# Side-chain replacements in a minibinder against a Thiomicrorhabdus acetyltransferase

The target is a GNAT family N-acetyltransferase from Thiomicrorhabdus, possibly a single domain of the full protein. Its site combines a β-strand near the N-terminus with the face of a neighbouring helix and nearby loops.

Target sequence: MATIMNETVYQKAQTHDIHLLNHFLKQHHQASASRGDFNYIAKRDNTIVGCARLISIGSTNQMENSFWLRGVFVREENRRQGIASQLIEFMHQDLLQRQTMDGLSESTCFAFPLRHLNGFYEALGYEHCEIDSLPESLQQRYRQALNTGKNWLCMMKTID

Starting binder, 73 residues: MLPPALVISEEGRLRVEIRRRPGRPDELTASVFYGRGRLVASVTARDASELTPAIQESLVARGLAEAKARLRQ

Co-folded model of the target and the binder:
């Protein structure tokens, strides 16, 4: 049987995946993932090698269309192989299909990457934005980060 | 938006579309959709500068297997 080596599988985590994801995150000293967020995982040889998440921002009484992109992490031995960028592209494609199938408004993803990641996020279609373009809760978070000396950029992407 | 698919392969309600990403000439990605287009999984093969029959067969088979596993849950 011939098998393509170096295959990476991208998928949205289901509820039953969360304990394995949190085991992975704990092993790598990363913050836990919540079942209430949209969690995405990258796998090789049926082993999680990377993850990212979208945290819903704003009211849930109508629809969820604003998200905070967080928790992008790939284990050290699998870095520089394009996994993080492909995982985020999978996440964007998933949001687009959700919008299309459910007839939802365009979603917006917000990110606060470190300054040296500017090119990475721009290549994924993120653009710099003003603080006033953020949902109120993210404005507070961004201001707090700046006040404590963090080198966060403020970026957004419309999923269309 | 996705670029045009190089290959489309269907099995039941699953559809596998193989694409090459702009700027990634050595990679091929198989995206697997269910029903009316719900994205279930994707599989990317590195070091795949040509879409050979062997690579196509492997990506389609792997994509279908991953999607079927997700849908059985």
């Amino acid at each position: 049987m011939a098998t393509i080596m170096n295959e990476t599988v991208y998928q949205k985590a289901q509820t039953h995946d969360i304990h394995l994801l949190n085991h992975f995150l704990k092993q790598h000293h990363q913050a836990s993932a919540s079942r209430g967020d949209f969690n995405y995982i990258a796998k090789r040889d049926n082993t999680i090698v990377g993850c990212a998440r979208l945290i819903s921002i704003g009211s849930t009484n109508q629809m969820e269309n604003s998200f905070w992109l967080r928790g992008v992490f790939v284990r050290e031995e699998n870095r520089r192989q394009g996994i993080a960028s492909q995982l985020i592209e999978f996440m964007h494609q998933d949001l687009l299909q959700r919008q299309t199938m459910d007839g939802l408004s365009e979603s917006t993803c917000f990110a606060f990457p470190l300054r040296h990641l500017n090119g990475f996020y721009e290549a994924l279609g993120y653009e710099h934005c003003e603080i006033d373009s953020l949902p109120e809760s993210l404005q507070q978070r961004y201001r707090q980060a700046l006040n404590t000396g963090k080198n966060w950029l403020c970026m957004m992407k419309t999923i269309d | 938006m996705l670029p045009p698919a190089l290959v489309i392969s269907e099995e039941g309600r699953l559809r596998v579309e193989i694409r090459r990403r702009p700027g990634r000439p050595d990679e091929l990605t198989a995206s697997v959709f269910y029903g009316r287009g719900r994205l279930v999984a994707s599989v990317t093969a590195r070091d795949a500068s040509e879409l050979t029959p062997a690579i196509q067969e492997s990506l389609v088979a792997r994509g279908l297997a991953e999607a079927k596993a997700r849908l059985r849950q």

All structures and binding outcomes here are predictions, unsupported by experimental measurement.

In the starting model, the binder's fourth strand pairs with the target's strand, with backbone hydrogen bonds from binder S42 and T44 to target Y10 and T8. Binder L39 lies against F90, Q93 and D94 of the target helix, while the binder's own helix runs past target E7, V9 and Q11. Each design is built from, and compared with, the current lead, which is initially this starting binder.

## 1. L to Y at position 2 and R to P at position 70

Together, these replacements are predicted to destabilize the complex severely. In the current lead, loop residue L2 only grazes target Q93, whereas R70, in the binder helix, hydrogen-bonds to target Q11, K12 and Q14 and forms a salt bridge with D17. The variant cannot be placed reliably on the target. Proline lacks a backbone amide hydrogen and may distort the end of the helix, although the tyrosine could also contribute. Neither replacement is kept.

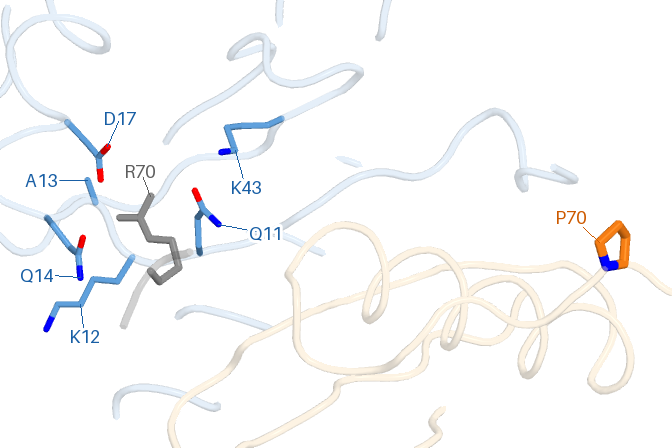
R to P at position 70, with the variant laid onto the earlier pose, showing the old side chain in gray, the new in orange and target residues including Q11, Q14 and D17 in blue. Throughout, dashed lines are the polar contacts of just the one model drawn; the discussion ignores those that don't recur across predictions.

## 2. I to T at position 8 and T to V at position 44

This pair is predicted to be beneficial. Position 8, in the binder's first strand, has no lasting target contact before or after. At position 44, valine preserves the backbone hydrogen bond to target T8 and the packing against Q86, gives up the hydrogen bond to Q86, and gains contact with Y10. Binder R21 also stops resting on Q86. Exchanging a hydroxyl for a methyl plausibly suits the aromatic neighbour while retaining a strand-friendly branched shape, though the two replacements are not tested separately. The design becomes the current lead.

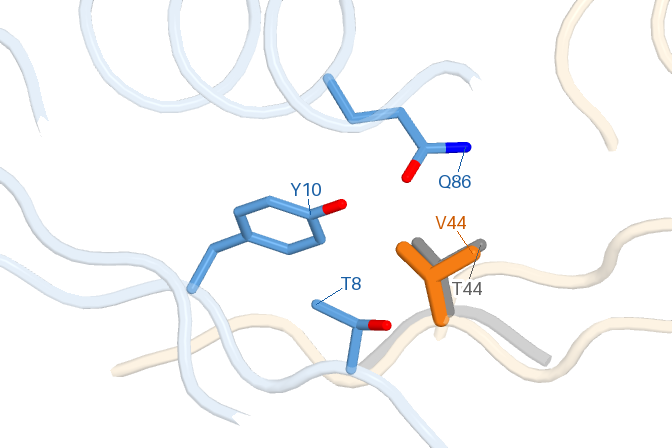
T to V at position 44, beside target T8, Y10 and Q86.

## 3. P to A at position 22 and R to E at position 38

The combination is predicted to stabilize the complex. Loop position 22 makes no steady contact in either form, and E38, in the fourth strand, lies against target M101 as arginine did. The backbone of binder G37 gains a hydrogen bond to target Q97, while binder I55 loses contact with target I4. Reversing the charge may suit the local electrostatics, but the loop change could matter too. Both replacements are carried forward.

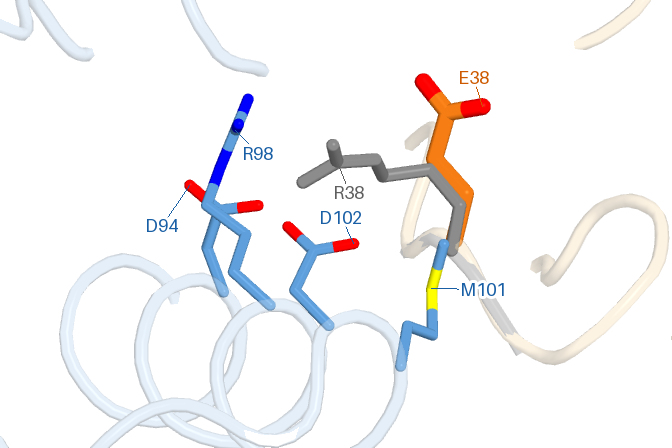
R to E at position 38, with target D94, R98, M101 and D102.

## 4. S to D at position 58

This single replacement is predicted to be strongly deleterious. S58, in the binder helix, only brushes target M5 and E7, whereas aspartate sits against target I4. A carboxylate beside a hydrophobic side chain, and near the acidic E7, probably pays for lost hydration without finding a compensating partner. Serine stays.

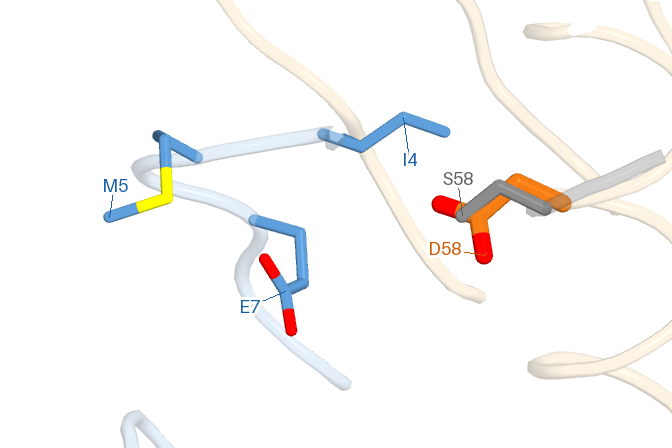
S to D at position 58, near target I4, M5 and E7.

## 5. L to V at position 39 and R to K at position 70

These replacements are predicted to destabilize the complex greatly. No dependable binding arrangement emerges, so the new contacts are unknown. Valine may be too short to reproduce leucine's fit against target F90, Q93 and D94, and lysine keeps arginine's charge without its hydrogen-bonding geometry around target Q11 and D17. Either could be responsible, and both are discarded.

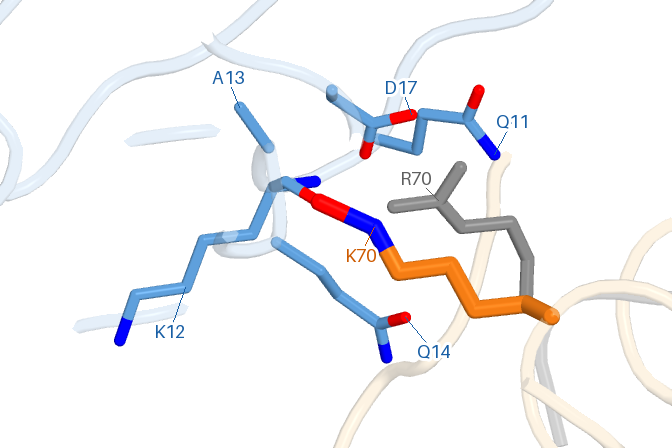
R to K at position 70, with target Q11, K12, A13, Q14 and D17.

## 6. L to Q at position 59

Glutamine here is predicted to be highly deleterious. L59, in the binder helix, has only marginal contact with target M5 and E7, and Q59 has none that persists. The larger changes lie elsewhere: binder V44 loses its backbone bond to target T8 and its contact with Y10, and binder E27 loses a hydrogen bond to target Q86. New links from binder S31 to target Q93 and binder E38 to target K12 do not compensate. The leucine may support the fold that presents the pairing strand, and it is retained.

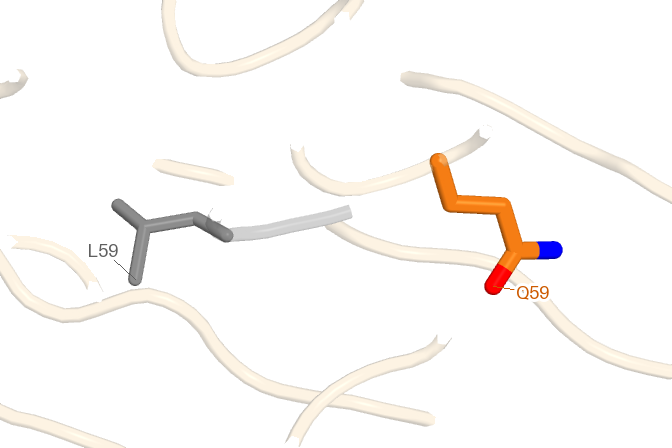
L to Q at position 59, with the old binder laid onto the new pose and no target residue close enough to draw.

## 7. F to L at position 33 and V to I at position 44

The design is predicted to destabilize the complex markedly. F33, in the binder's third strand, rests on target Q97, which leucine scarcely reaches. I44 keeps valine's contacts with target T8, Y10 and Q86, and binder R36 gains contact with target M101 and a salt bridge to D102. Loss of the broad aromatic face is a plausible cost, as is extra bulk at position 44. The current lead stands.

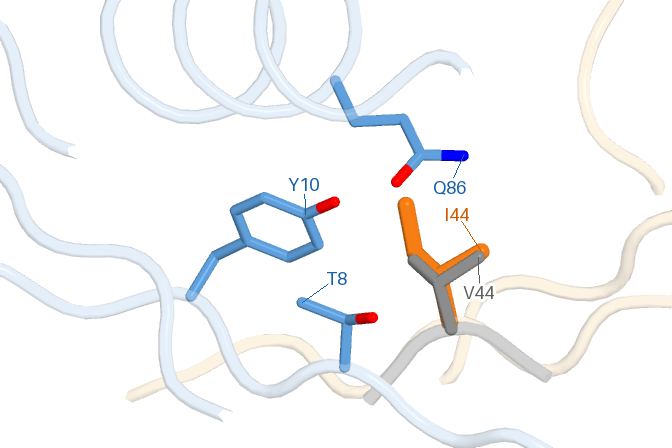
V to I at position 44, beside target T8, Y10 and Q86.

## 8. E to S at position 27 and L to I at position 39

This pair is predicted to be deleterious, though less so than the preceding one. Serine, in the third strand, appears too short to maintain glutamate's hydrogen bond to target Q86, and binder R21 loses one to target S85. I39 still meets target F90, Q93 and D94 and adds Q97. The missing polar contacts offer one explanation, but isoleucine's different branching may also fit less well. Neither is adopted.

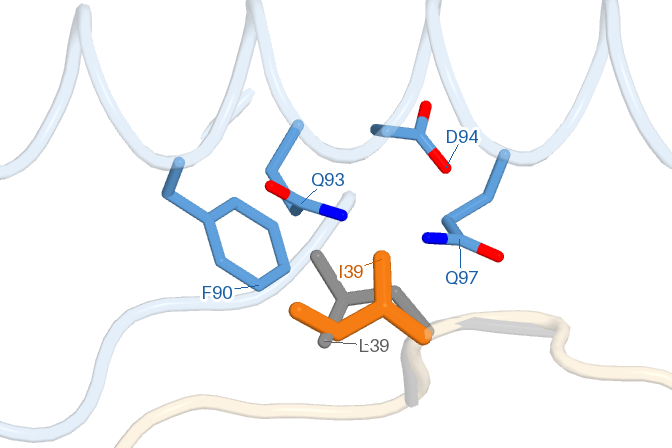
L to I at position 39, with target F90, Q93, D94 and Q97.

## 9. E to Q at position 38 and V to I at position 43

The net effect is predicted to be neutral. Both fourth-strand positions keep their partners, Q38 against target M101 and I43 against target E7. Binder E66 gains a hydrogen bond to target Q11 as binder R21 loses its bond to target S85. Unless opposing effects cancel, position 38 does not require a negative charge and position 43 has room for another carbon. The current lead is unchanged.

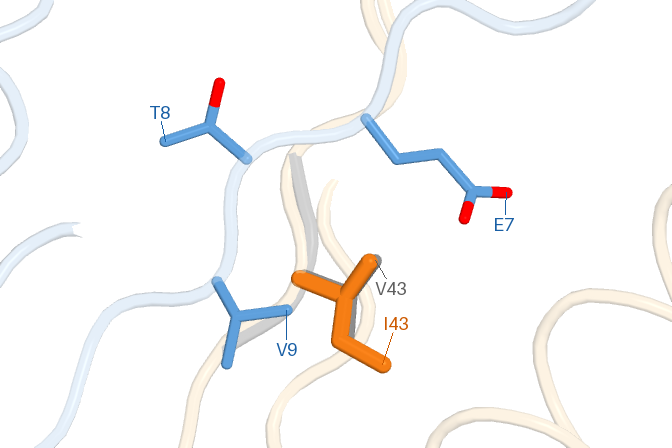
V to I at position 43, alongside target E7, T8 and V9.

## 10. L to E at position 2 and V to L at position 44

Jointly, these are predicted to be strongly deleterious. In the current lead L2 lies against target Q93, a contact that glutamate abandons. L44 retains valine's partners, but the hydrogen bonds from binder E27 to target Q86 and binder G37 to target Q97 disappear. Binder R21 now bonds to Q86, and binder I55 and S58 meet target I4. This suggests a shifted interface, which either replacement might cause, and both are dropped.

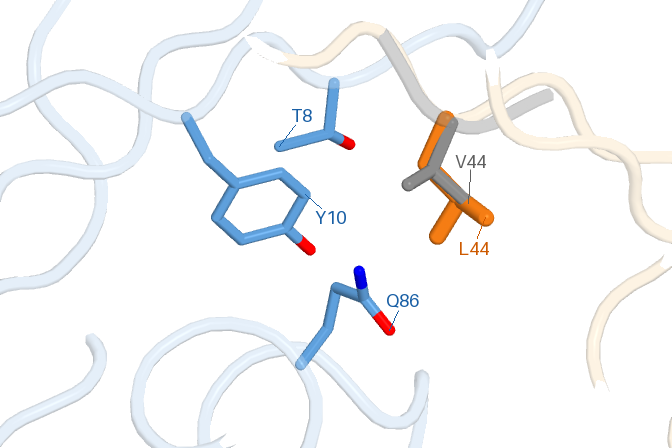
V to L at position 44, with target T8, Y10 and Q86.

## 11. E to R at position 27

The charge reversal is predicted to destabilize the complex severely. It removes the glutamate that hydrogen-bonds to target Q86, and the variant finds no trustworthy placement. A longer, positive side chain probably cannot serve the same role at the target helix. Because the replacement is made alone, it directly supports keeping E27.

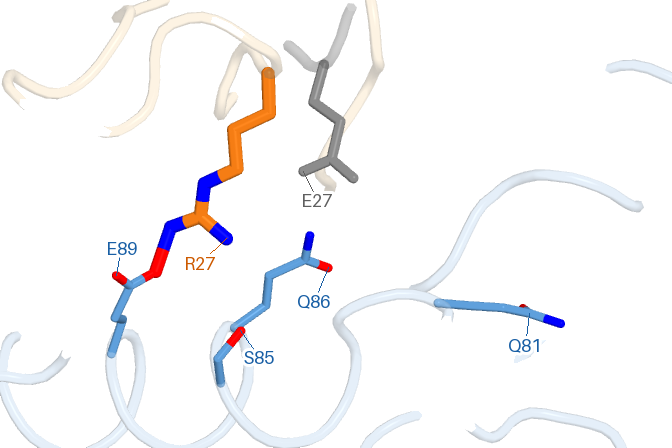
E to R at position 27, near target Q81, S85, Q86 and E89.

## 12. R to D at position 21 and V to T at position 44

This design is predicted to be highly deleterious. Loop residue R21 forms a salt bridge with target E89 and a hydrogen bond to S85, whereas aspartate holds no steady contact. The binder adopts a different pose, in which T44 leaves the target strand and merely skims target S56. Since threonine supports strand pairing in the starting binder, repulsion between D21 and target E89 is the likelier cause, though it is not isolated. Neither replacement is retained.

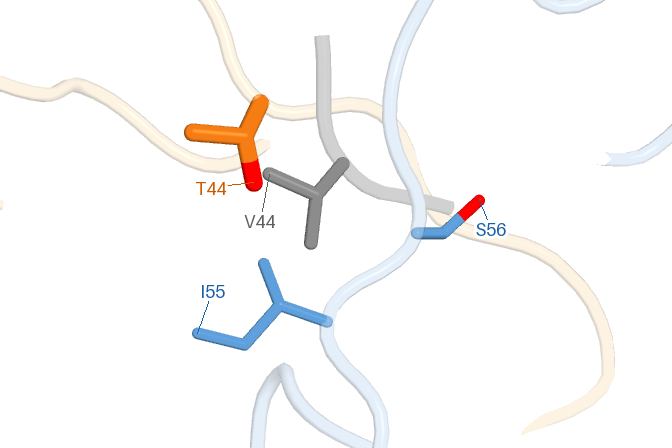
V to T at position 44, with the old binder laid onto the new pose and target I55 and S56 drawn.

## 13. L to V at position 2 and E to R at position 66

The two replacements are predicted to destabilize the complex substantially. V2 loses target Q93 and only grazes L96, while R66, in the helix, still lies against target V9. Elsewhere, binder V44 loses its backbone bond to target T8, R46 its packing against target Q81, and R70 its hydrogen bond to target Q11. An added positive charge near target K43 may be unfavourable, but the shorter residue at position 2 could share the blame. The current lead remains.

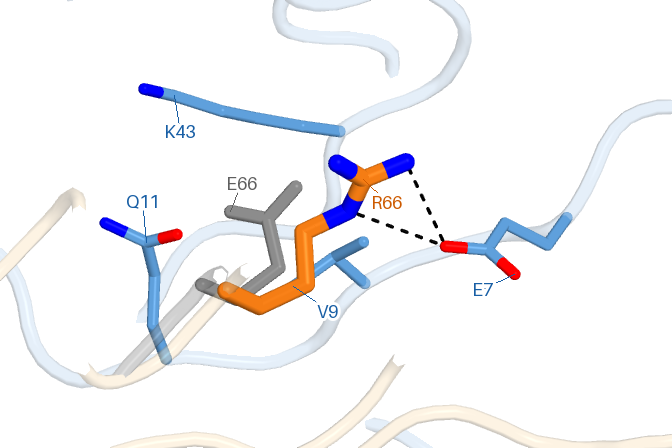
E to R at position 66, with target E7, V9, Q11 and K43.

## 14. R to V at position 70

Valine is predicted to stabilize the complex. It keeps the packing against target Q11 and Q14 while giving up arginine's hydrogen bonds and its salt bridge to D17. It also removes a positive charge close to target K43, which now forms a salt bridge with binder E66. Relief of that repulsion appears to outweigh the lost polar contacts, a benefit that the lysine of design 5 would not offer. This design becomes the current lead.

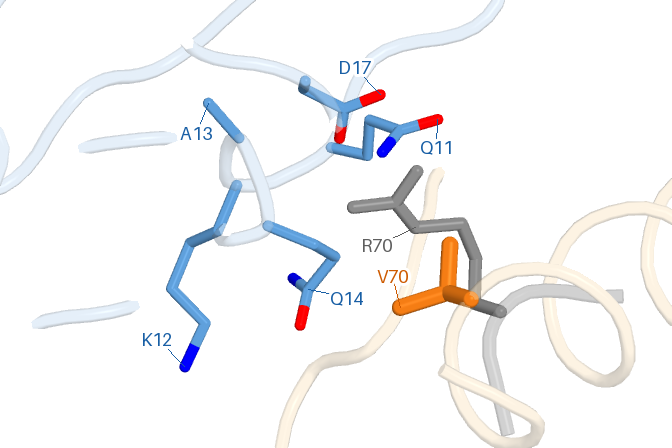
R to V at position 70, beside target Q11, K12, A13, Q14 and D17.

## 15. G to I at position 37 and Q to H at position 73

In combination, these are predicted to be severely deleterious. In the current lead, the backbone of G37 in the fourth strand bonds to target Q97, and the terminal Q73 rests on target H16. The variant has no reliable pose. Glycine may allow a backbone conformation that isoleucine cannot adopt, although an effect of histidine is not excluded. Both are set aside.

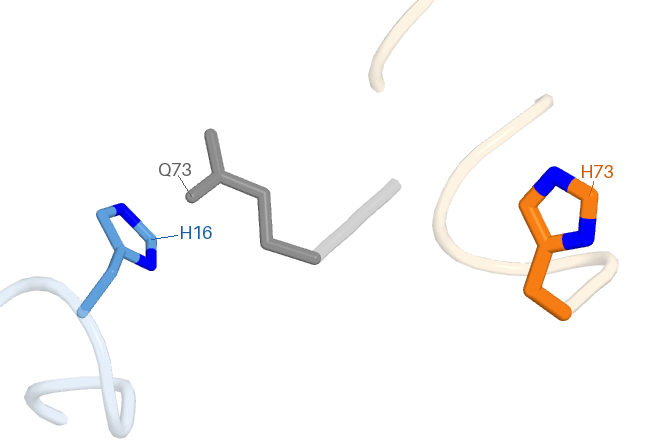
Q to H at position 73, near target H16, with the variant laid onto the earlier pose.

## 16. L to M at position 2 and A to P at position 41

This pair is predicted to destabilize the complex greatly. Beforehand, L2 contacts target Q93 and A41 lightly touches target Y10, Q11 and F90; afterwards, the binder's position is uncertain. Proline probably disrupts the fourth strand immediately beside S42, which pairs with target Y10, though methionine's contribution is unknown. Neither is carried forward.

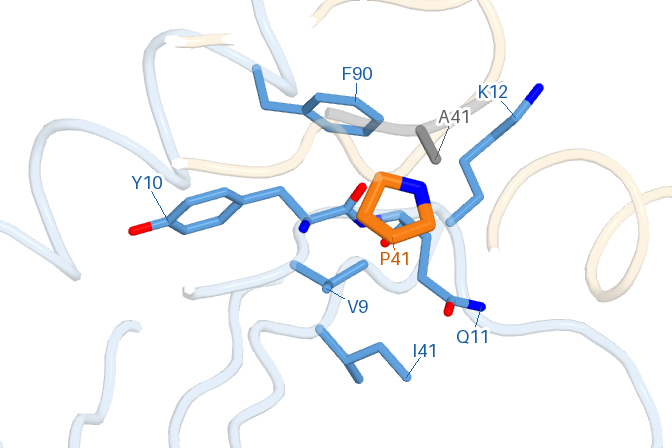
A to P at position 41, with the variant laid onto the earlier pose near target residues including Y10, Q11 and F90.

## The resulting binder and what the target favours

Design 14 is the best overall and is predicted to form a far more stable complex than the starting binder. It carries I to T at position 8, P to A at position 22, R to E at position 38, T to V at position 44 and R to V at position 70.

Final sequence: MLPPALVTSEEGRLRVEIRRRAGRPDELTASVFYGRGELVASVVARDASELTPAIQESLVARGLAEAKAVLRQ

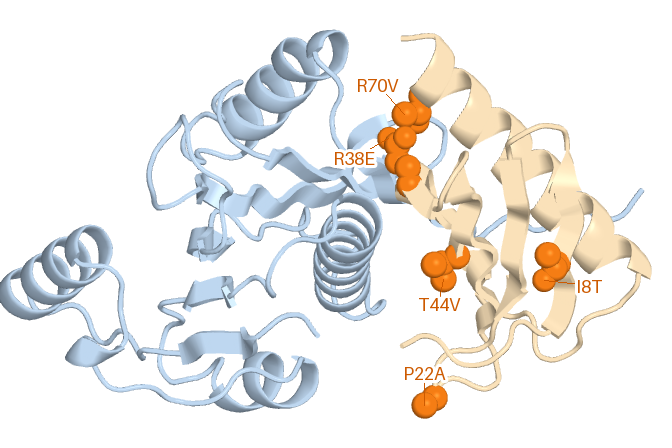
The whole final complex, with the target in pale blue, the binder in pale orange and side chains that differ from the start as orange spheres.

The predictions favour a binder that extends the target's sheet, with the backbones of S42, V44 and R46 bonded to target Y10, T8 and N6. Compact, nonpolar valine is the best-supported choice at position 44, while position 43 appears to accept valine or isoleucine. Against the target helix, the preferred designs keep hydrophobic L39 on F90, aromatic F33 on Q97 and L2 on Q93, together with flexible G37, acidic E27 at Q86 and basic R21 opposite E89. Binder E38 meets target M101 and K12, although glutamine seems tolerated. Most of these preferences rest on paired replacements and remain tentative.

Along the binder helix, the predictions favour complementary charges, with R62 facing target E7 and E66 facing target K43, and uncharged valine at position 70. They disfavour aspartate at 58, glutamine in place of hydrophobic L59 and arginine at 27. With less certainty, they also count against an acid at 21, larger side chains at 44, and proline within the pairing strand or the helix.